The starting design is an antibody Fv that sits across helix, loop and strand residues of a DUF4325 domain-containing protein from Acidithiobacillus. None of the antibodies here has been made or assayed, so their structures and binding effects are all predictions.

Target: MTTSTGIFRVRMRSQFPMATRLNGMDAREYLLSMLREHDVVVLDFENSAPTPSFADECVGRLAQTLGFGSFKSRIRMANVPSPAKPLIKHVVMRRTREVAVP

Starting design: VH: QVQLQQSGPRLVRPSQTLSLTCAISGDSVSSSDYRWSWIRQSPSRGLEWLGRTFYYKKRSDDYAVSVKSRITVNPDTSRNQFTLQLNSVTPEDTALYYCARRTFELKNIILAFQYWGQGTLVTVSS VL: QSALTQPASVSGSPGQSITISCTGTSSDIEEYDFISWYQQHPDKAPKVLLYEVSKRASGVSSRFSGSKSGNTASLTISGLQAEDQADYHCSSLSSSNGWVFGGGTKLTVL

The two are predicted to dock like this:
């Protein structure tokens, strides 16, 4: 199967333990590395929920690093369990707004 | 300001290798902030992306399925250029060939080809 | 055959608005915001007008705007001028073939 190197899917559950901040930091660094090789990275959660600490450190801080505009353009989510969707939205919104508060 | 200057032969015989060069001024071919592509244009197929090369920790290449078995895009950091090699050409490879650059900065990506070379018309004929 | 479908030609009079369509698959257009538009005058390289559906490239007039609905993206040129006479190409990042282009649309200003 031939895939474009512009769009890259990461199987989050298969590739990372989705708990703890340390594992979230490692996942974020991997995603940043993929974002230097690919135009868009799809985070495939494979119907598994991350813990709040992992979600914040991996996804929330990724959004903070990219800025909301670039995050929206370059990151897609797939197979996120319904209970985890509010968590992911929360960590992204909180981290992209953090710099605006003096 | 970046400029892309193309060079190479305009006539190639069937079964031979088409080779084109794109010289870069203003930026480095090895910069991780850019993606370097070849795109061709013909009346029958319009614009067609052929492939790209870039650096991030190492060289990376990606090619269109239609030409993947015949194409190589090579960066040359010492001359600050990149080349297209297309093997085993047929008259269907007759086209106007462009090199092009995309900006790929981590916080500001451009999902389009902003800078283009002047174009090189290549005819594949006996 | 082109991965993206455009009309072969369109025409308009000075001062009018015209729209050029670009139709593709769900993965080319609906699911992602990868559509870009290029203007190409005779014997010139393409020039990017819009990217990410509706973002104008630097120096591009606000007379050029973009949108999408379903599997169709649209380029709209308002206040049509003689210098707008050119070929127009849409492009997208395909999930299977890298960058793909429409067949192009020749705009004639009457």
């Amino acid at each position: 199967m031939t895939t474009s190197t512009g769009i890259f899917r990461v199987r989050m559950r298969s590739q990372f333990p989705m708990a703890t901040r340390l594992n979230g930091m490692d996942a974020r660094e991997y995603l940043l590395s993929m974002l230097r090789e690919h135009d868009v990275v799809v985070l495939d959660f494979e119907n598994s929920a991350p813990t709040p600490s992992f979600a914040d450190e991996c996804v929330g801080r990724l959004a903070q690093t990219l800025g909301f505009g670039s995050f929206k353009s370059r990151i897609r989510m797939a197979n996120v369990p319904s209970p985890a969707k509010p968590l992911i939205k929360h960590v992204v919104m909180r981290r992209t707004r953090e710099v605006a508060v003096p | 300001q970046v400029q892309l200057q193309q060079s190479g032969p305009r006539l190639v015989r069937p079964s031979q290798t088409l080779s084109l060069t794109c010289a870069i001024s203003g930026d480095s071919v090895s910069s991780s902030d850019y993606r370097w592509s070849w795109i061709r244009q013909s009346p029958s197929r319009g614009l067609e992306w052929l492939g790209r090369t870039f650096y991030y920790k190492k060289r990376s290449d990606d090619y269109a399925v239609s030409v993947k078995s015949r194409i190589t895009v090579n960066p040359d950091t010492s001359r600050n250029q990149f080349t297209l090699q297309l093997n085993s050409v047929t008259p269907e490879d007759t086209a106007l060939y462009y090199c092009a650059r995309r900006t790929f900065e981590l916080k500001n990506i451009i999902l389009a080809f902003q800078y283009w070379g002047q174009g090189t018309l290549v005819t594949v004929s006996s | 055959q082109s991965a993206l479908t455009q009309p072969a030609s369109v025409s308009g009079s000075p001062g009018q608005s015209i729209t050029i369509s670009c139709t593709g698959t769900s993965s080319d257009i609906e699911e992602y915001d990868f559509i870009s538009w290029y203007q190409q005058h005779p014997d010139k390289a393409p020039k990017v007008l819009l990217y990410e559906v509706s973002k104008r490239a630097s120096g591009v007039s606000s007379r050029f705007s973009g949108s999408k609905s379903g599997n169709t993206a649209s380029l709209t040129i308002s206040g049509l001028q003689a210098e707008d006479q050119a070929d127009y190409h849409c492009s997208s990042l395909s999930s299977s073939n890298g960058w793909v282009f429409g067949g192009g649309t020749k705009l004639t200003v009457l």

Numbering is sequential along each chain. Antibody residues carry VH or VL, and unprefixed residues belong to the target.

CDR-H3 gathers around target D39. VH R102 forms a salt bridge with it, while VH F104, VH I109 and VH L111 rest against it. VH L106 contacts R36 and L66, and its backbone hydrogen-bonds to S70 and R74. VH R35 bonds to the backbone of R36, and VH Y56 and VH F54 lie against R36 and E37, respectively. On the light-chain side, VL F34 covers I7 and V40, VL Y32 leans on R76, VL E52 bonds to S73, and VL L93 meets G6, I7 and D39. This design is the initial running best.

Incorporating VH Y56→H + VL S94→W is predicted to leave affinity about the same. In CDR-H2, histidine lies against R36 as tyrosine does, suggesting that a smaller ring can serve. In CDR-L3, serine only grazes I7, and tryptophan finds no lasting contact, while VL L93 loses touch with I7. Neither swap is kept.

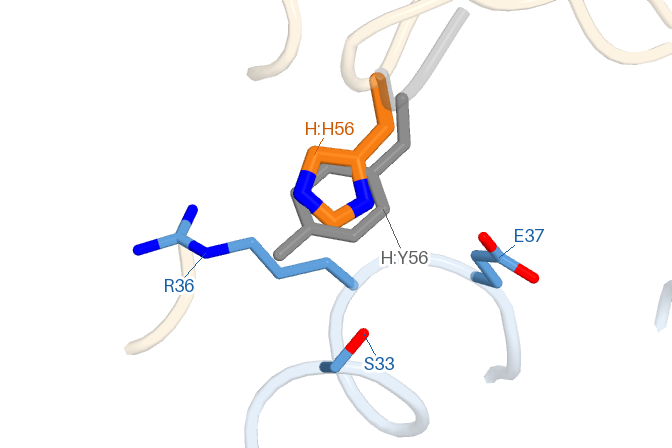
VH Y56→H is shown near S33, R36 and E37, with the old side chain gray, the new one orange and target residues blue. Dashes in these pictures mark polar contacts in a single prediction; the discussion ignores those that don't recur across predictions.

On this prediction, VH Y56→D + VH R102→G would make binding much weaker. The swaps remove the ring against R36 and the salt bridge to D39, and the antibody can no longer be placed reliably on the target. Either loss could be responsible, and glycine may also loosen CDR-H3. The starting design stays.

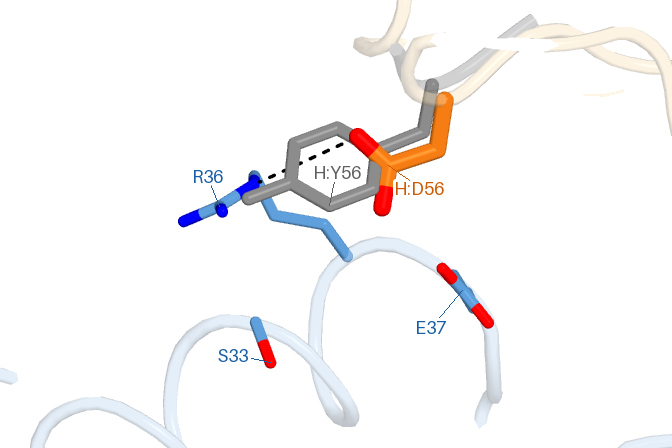
VH Y56→D is shown with target S33, R36 and E37.

Against the running best, VL D33→E + VL G98→A is computed to be roughly equivalent. The longer acid in CDR-L1 still only brushes R76, and neither glycine nor alanine in CDR-L3 engages the target steadily. VH L106 loses its bond to S70 and VL L93 its contact with I7, at little apparent cost. The pair is set aside.

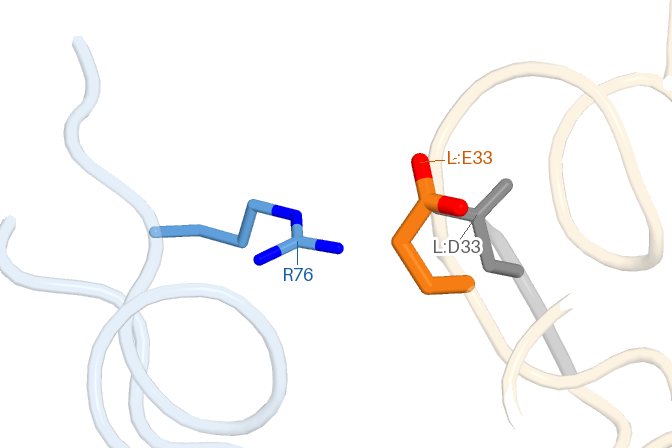
VL D33→E is shown with target R76.

Incorporating VH R102→S + VH I109→D is expected to reduce affinity. Serine cannot replace the salt bridge, and aspartate puts a negative charge where isoleucine lies against D39 and R74. Repulsion from D39 is plausible, but the modelled complex is too uncertain to show new contacts, and the two effects cannot be separated. Both swaps are dropped.

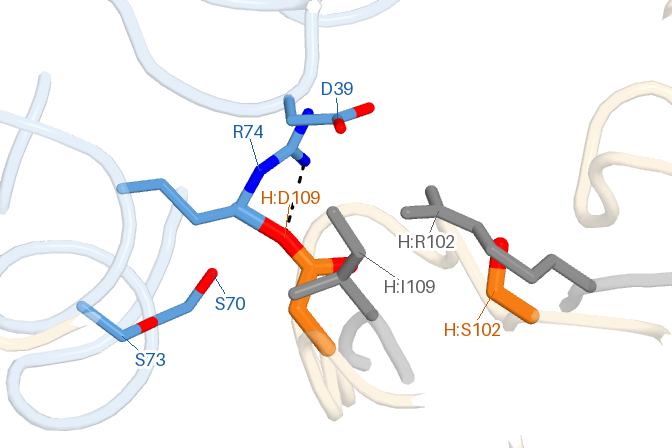
VH R102→S + VH I109→D is shown with target D39, S70, S73 and R74.

On this prediction, VH L111→F would make binding stronger. Leucine at this CDR-H3 position contacts only D39, whereas phenylalanine also reaches V40 and S73. The broad ring probably fills space that leucine leaves open, outweighing the loss of the VH D62 bond to the T5 backbone and the VH F104 contact with L35. This variant becomes the running best.

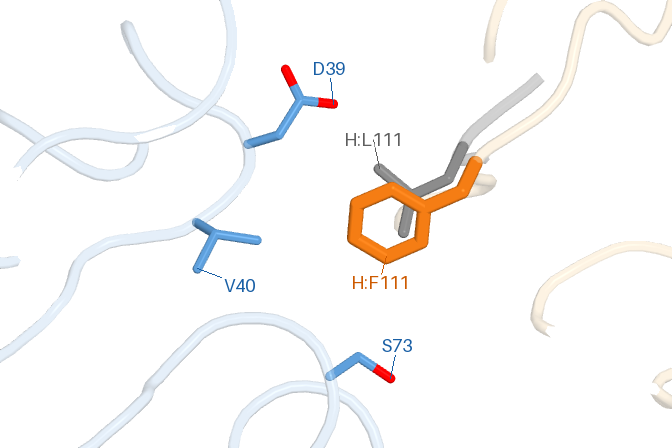
VH L111→F is shown with target D39, V40 and S73.

Compared with that new running best, VL S95→Y is predicted to bind worse. Tyrosine in CDR-L3 settles against I7, which serine hardly reaches, and VH R52 gains a salt bridge to D39. However, VL F34 loses I7 and VL E52 loses its bond to S73, so the added bulk may displace more useful contacts. Serine stays.

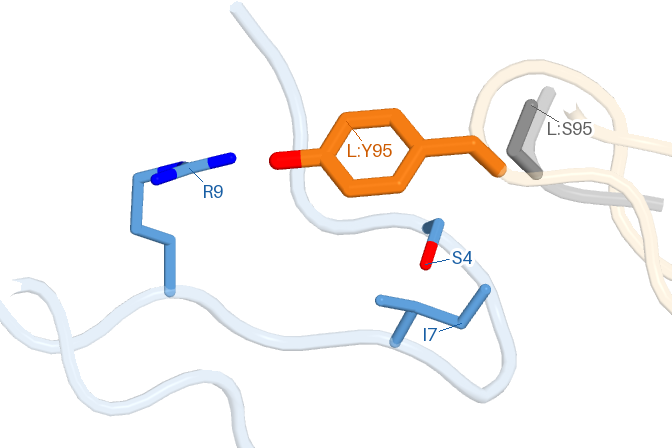
VL S95→Y is shown with target S4, I7 and R9.

Incorporating VH D33→T + VH I109→V is expected to make little difference to affinity. Threonine gives up a CDR-H1 salt bridge to R36, and the shorter valine keeps R74 but not D39. Hydrogen bonds to S70 and S73 also go. In possible compensation, VH R35 bonds to the E37 backbone, VH Y56 bonds to R36, and VH L106 gains contact with R36. The running best is unchanged.

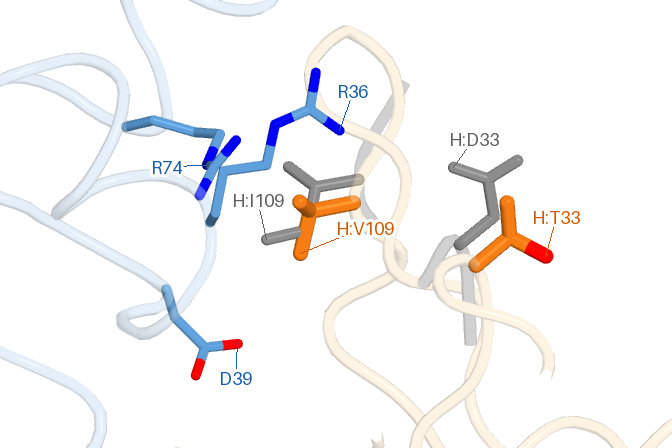
VH D33→T + VH I109→V is shown with target R36, D39 and R74.

As modelled, VH R102→H + VL Y32→W would make binding far weaker. Histidine is shorter than arginine and mostly neutral, making it a poor substitute opposite D39. Tryptophan may also crowd the CDR-L1 site where tyrosine meets I7 and R76. No dependable bound arrangement emerges to test either idea, and neither swap goes forward.

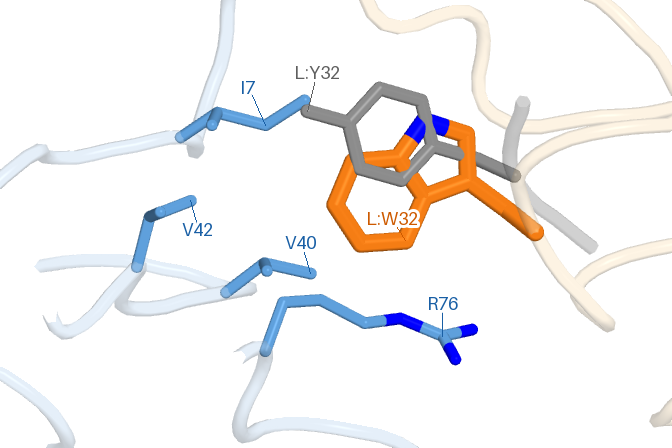
VL Y32→W is shown with target I7, V40, V42 and R76.

Set beside the running best, VL S94→V comes out about level in predicted binding. Neither serine nor valine holds a contact with the target. A salt bridge appears between VH R52 and D39 without evident benefit, and this variant is not adopted.

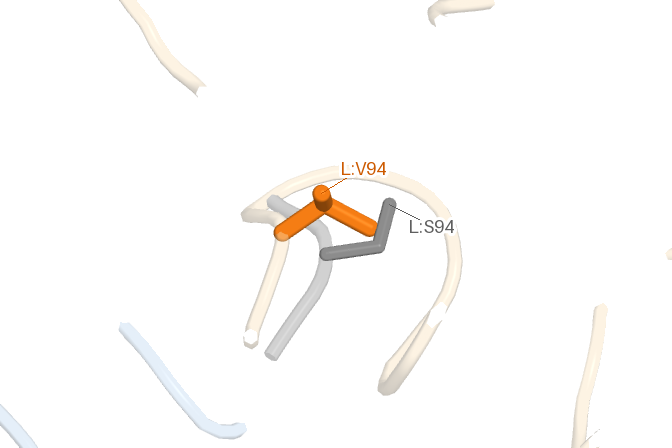
VL S94→V is shown with no target residue close enough to draw.

Incorporating VH R102→Q is predicted to lower affinity. Neutral glutamine loses the salt bridge to D39 and finds no stable replacement. Its loop neighbours slip too: VH L106 loses its bond to R74, VH I109 leaves D39, and VH F111 leaves V40. VH R52 pairs with D39 and VH Y56 reaches S33 and E37, apparently without making up the difference. This isolated swap suggests that the arginine both matches the target's charge and helps seat CDR-H3. Arginine is retained.

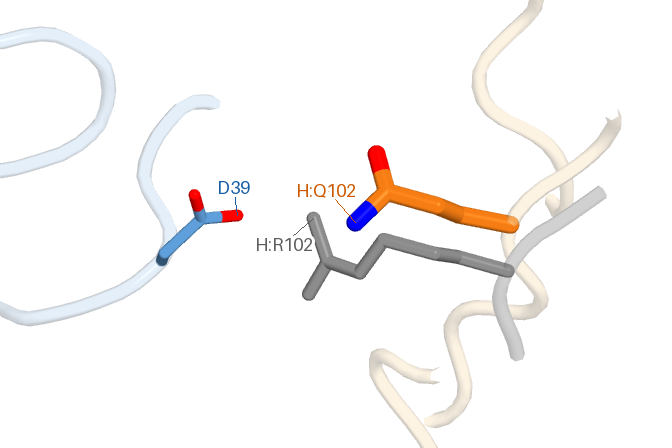
VH R102→Q is shown with target D39.

On this prediction, VH R35→K + VH F104→Y would weaken binding. Lysine trades the bond to the R36 backbone for a salt bridge with D39. Tyrosine preserves most of phenylalanine's packing and adds hydrogen bonds to R74 and the backbones of L35, H38 and D39. Meanwhile, VH L106 loses its bond to R74 and VL F34 loses I7. Burying polar groups means stripping away water, a cost the new bonds may not repay, though neither swap can be blamed alone. Both are discarded.

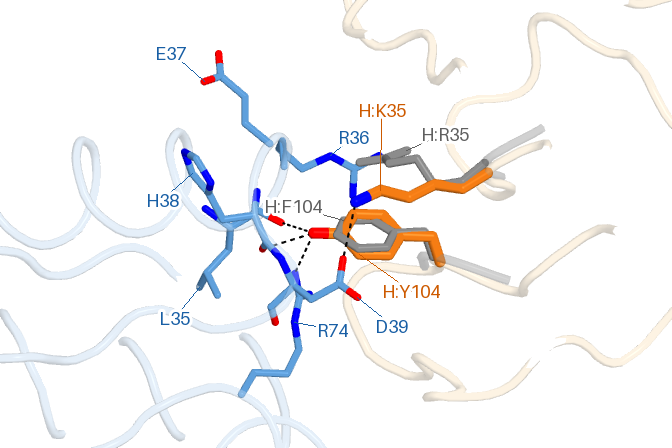
VH R35→K + VH F104→Y is shown with target L35, R36, E37, H38, D39 and R74.

Relative to the running best, VL F34→Y is computed to bind better. The CDR-L1 ring stays against V40 and gives up I7, while gaining hydrogen bonds to R76 and the S73 backbone. VH K68 also picks up M1. Tyrosine seems to suit this spot because polar partners lie right beside the hydrophobic surface. The swap joins VH L111→F in the running best.

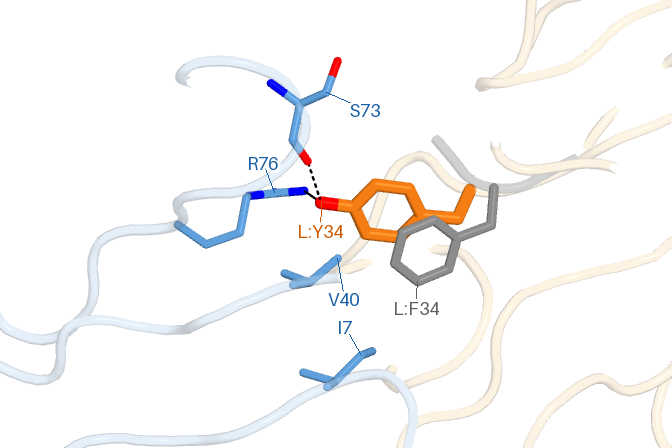
VL F34→Y is shown with target I7, V40, S73 and R76.

Incorporating VL Y32→V is not expected to alter affinity appreciably. Tyrosine lies against I7 and R76, whereas valine merely skims I7. VL Y34 gains contact with I7, perhaps covering for the missing ring, and VH R52 loses a bond to S4. The ring looks dispensable here, but the swap is not kept.

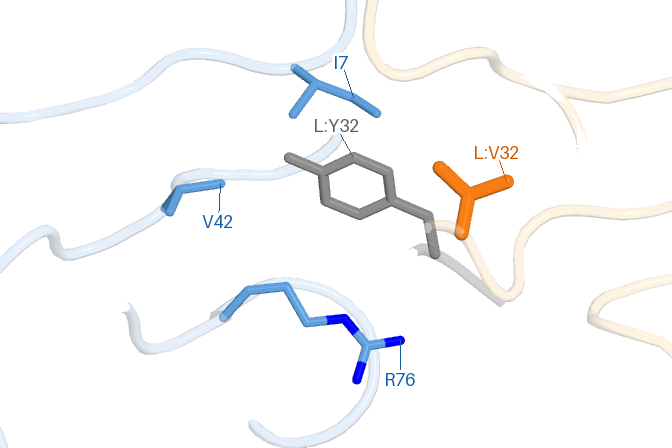
VL Y32→V is shown with target I7, V42 and R76.

As predicted here, VL E31→D + VL S94→T would leave binding much as it is. In CDR-L1, aspartate forms a salt bridge with R76 in place of glutamate's backbone hydrogen bond. Threonine brushes G6 as well as I7. VL Y34 settles against R76, but VL Y32 loses I7 and R76, and VH K68 leaves M1. Gains and losses seem to cancel, and the running best stands.

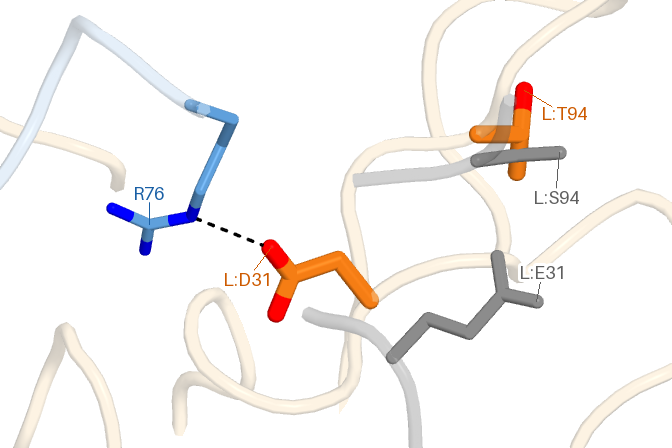
VL E31→D + VL S94→T is shown with target R76.

Against the running best, VH I109→V + VL S94→V is predicted to bind better. VH V109 keeps R74 and lets go of D39, while VL V94, like serine, only grazes I7. VH L106 gains L35 but loses its bond to S70, VH K107 leaves L66, and VH K68 leaves M1. These contacts do not readily explain the gain. Each swap appears in an earlier neutral variant, so the benefit may depend on their pairing or on VL Y34. Both are carried forward.

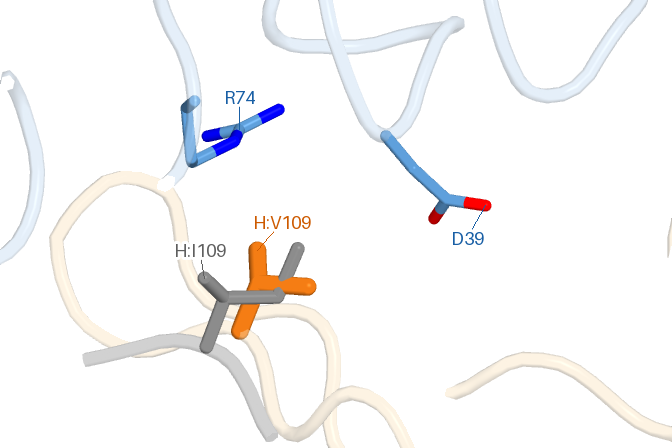
VH I109→V is shown with target D39 and R74.

The best design overall carries VH I109→V + VH L111→F + VL F34→Y + VL S94→V. It is predicted to bind far better than the start, and its interface is modelled with confidence.

Final design: VH: QVQLQQSGPRLVRPSQTLSLTCAISGDSVSSSDYRWSWIRQSPSRGLEWLGRTFYYKKRSDDYAVSVKSRITVNPDTSRNQFTLQLNSVTPEDTALYYCARRTFELKNVIFAFQYWGQGTLVTVSS VL: QSALTQPASVSGSPGQSITISCTGTSSDIEEYDYISWYQQHPDKAPKVLLYEVSKRASGVSSRFSGSKSGNTASLTISGLQAEDQADYHCSSLVSSNGWVFGGGTKLTVL

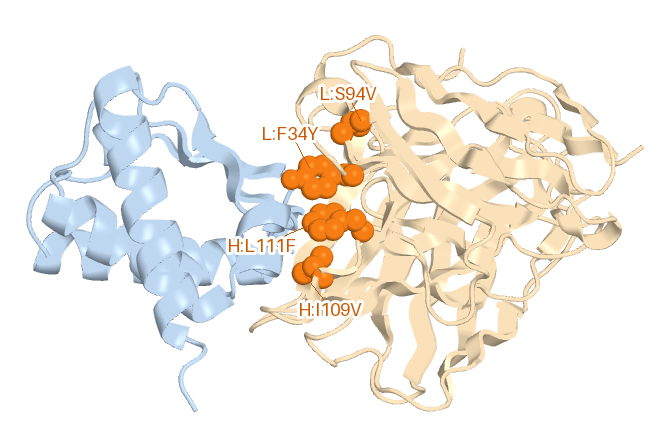
The whole final complex is shown with the target pale blue, the antibody pale orange and side chains that differ from the start as orange spheres.

For this target, the predictions favor a positive charge at D39 surrounded by hydrophobic side chains. That means arginine at VH 102, phenylalanine at VH 111 to reach V40, S73 and R74, and the retained VH F104 and VH L106 near R36. They also favor tyrosine at VL 34, where it covers V40 and hydrogen-bonds to S73 and R76. In the final model, VH R35 holds the R36 backbone, and CDR-H2 pairs with the target's first strand through the backbones of VH R59 and VH D61. Valines at VH 109 and VL 94 are favored together in this setting, while VL 32 tolerates a smaller side chain.

The predictions argue against replacing VH R102, since every variant lacking it fares worse, and against tyrosine at VL 95 or the pair VH R35→K + VH F104→Y. Aspartates at VH 56 and VH 109 remain suspect, though they appear only alongside loss of that arginine. Extra contacts alone do not ensure better predicted binding, so each needs weighing against what its neighbours give up.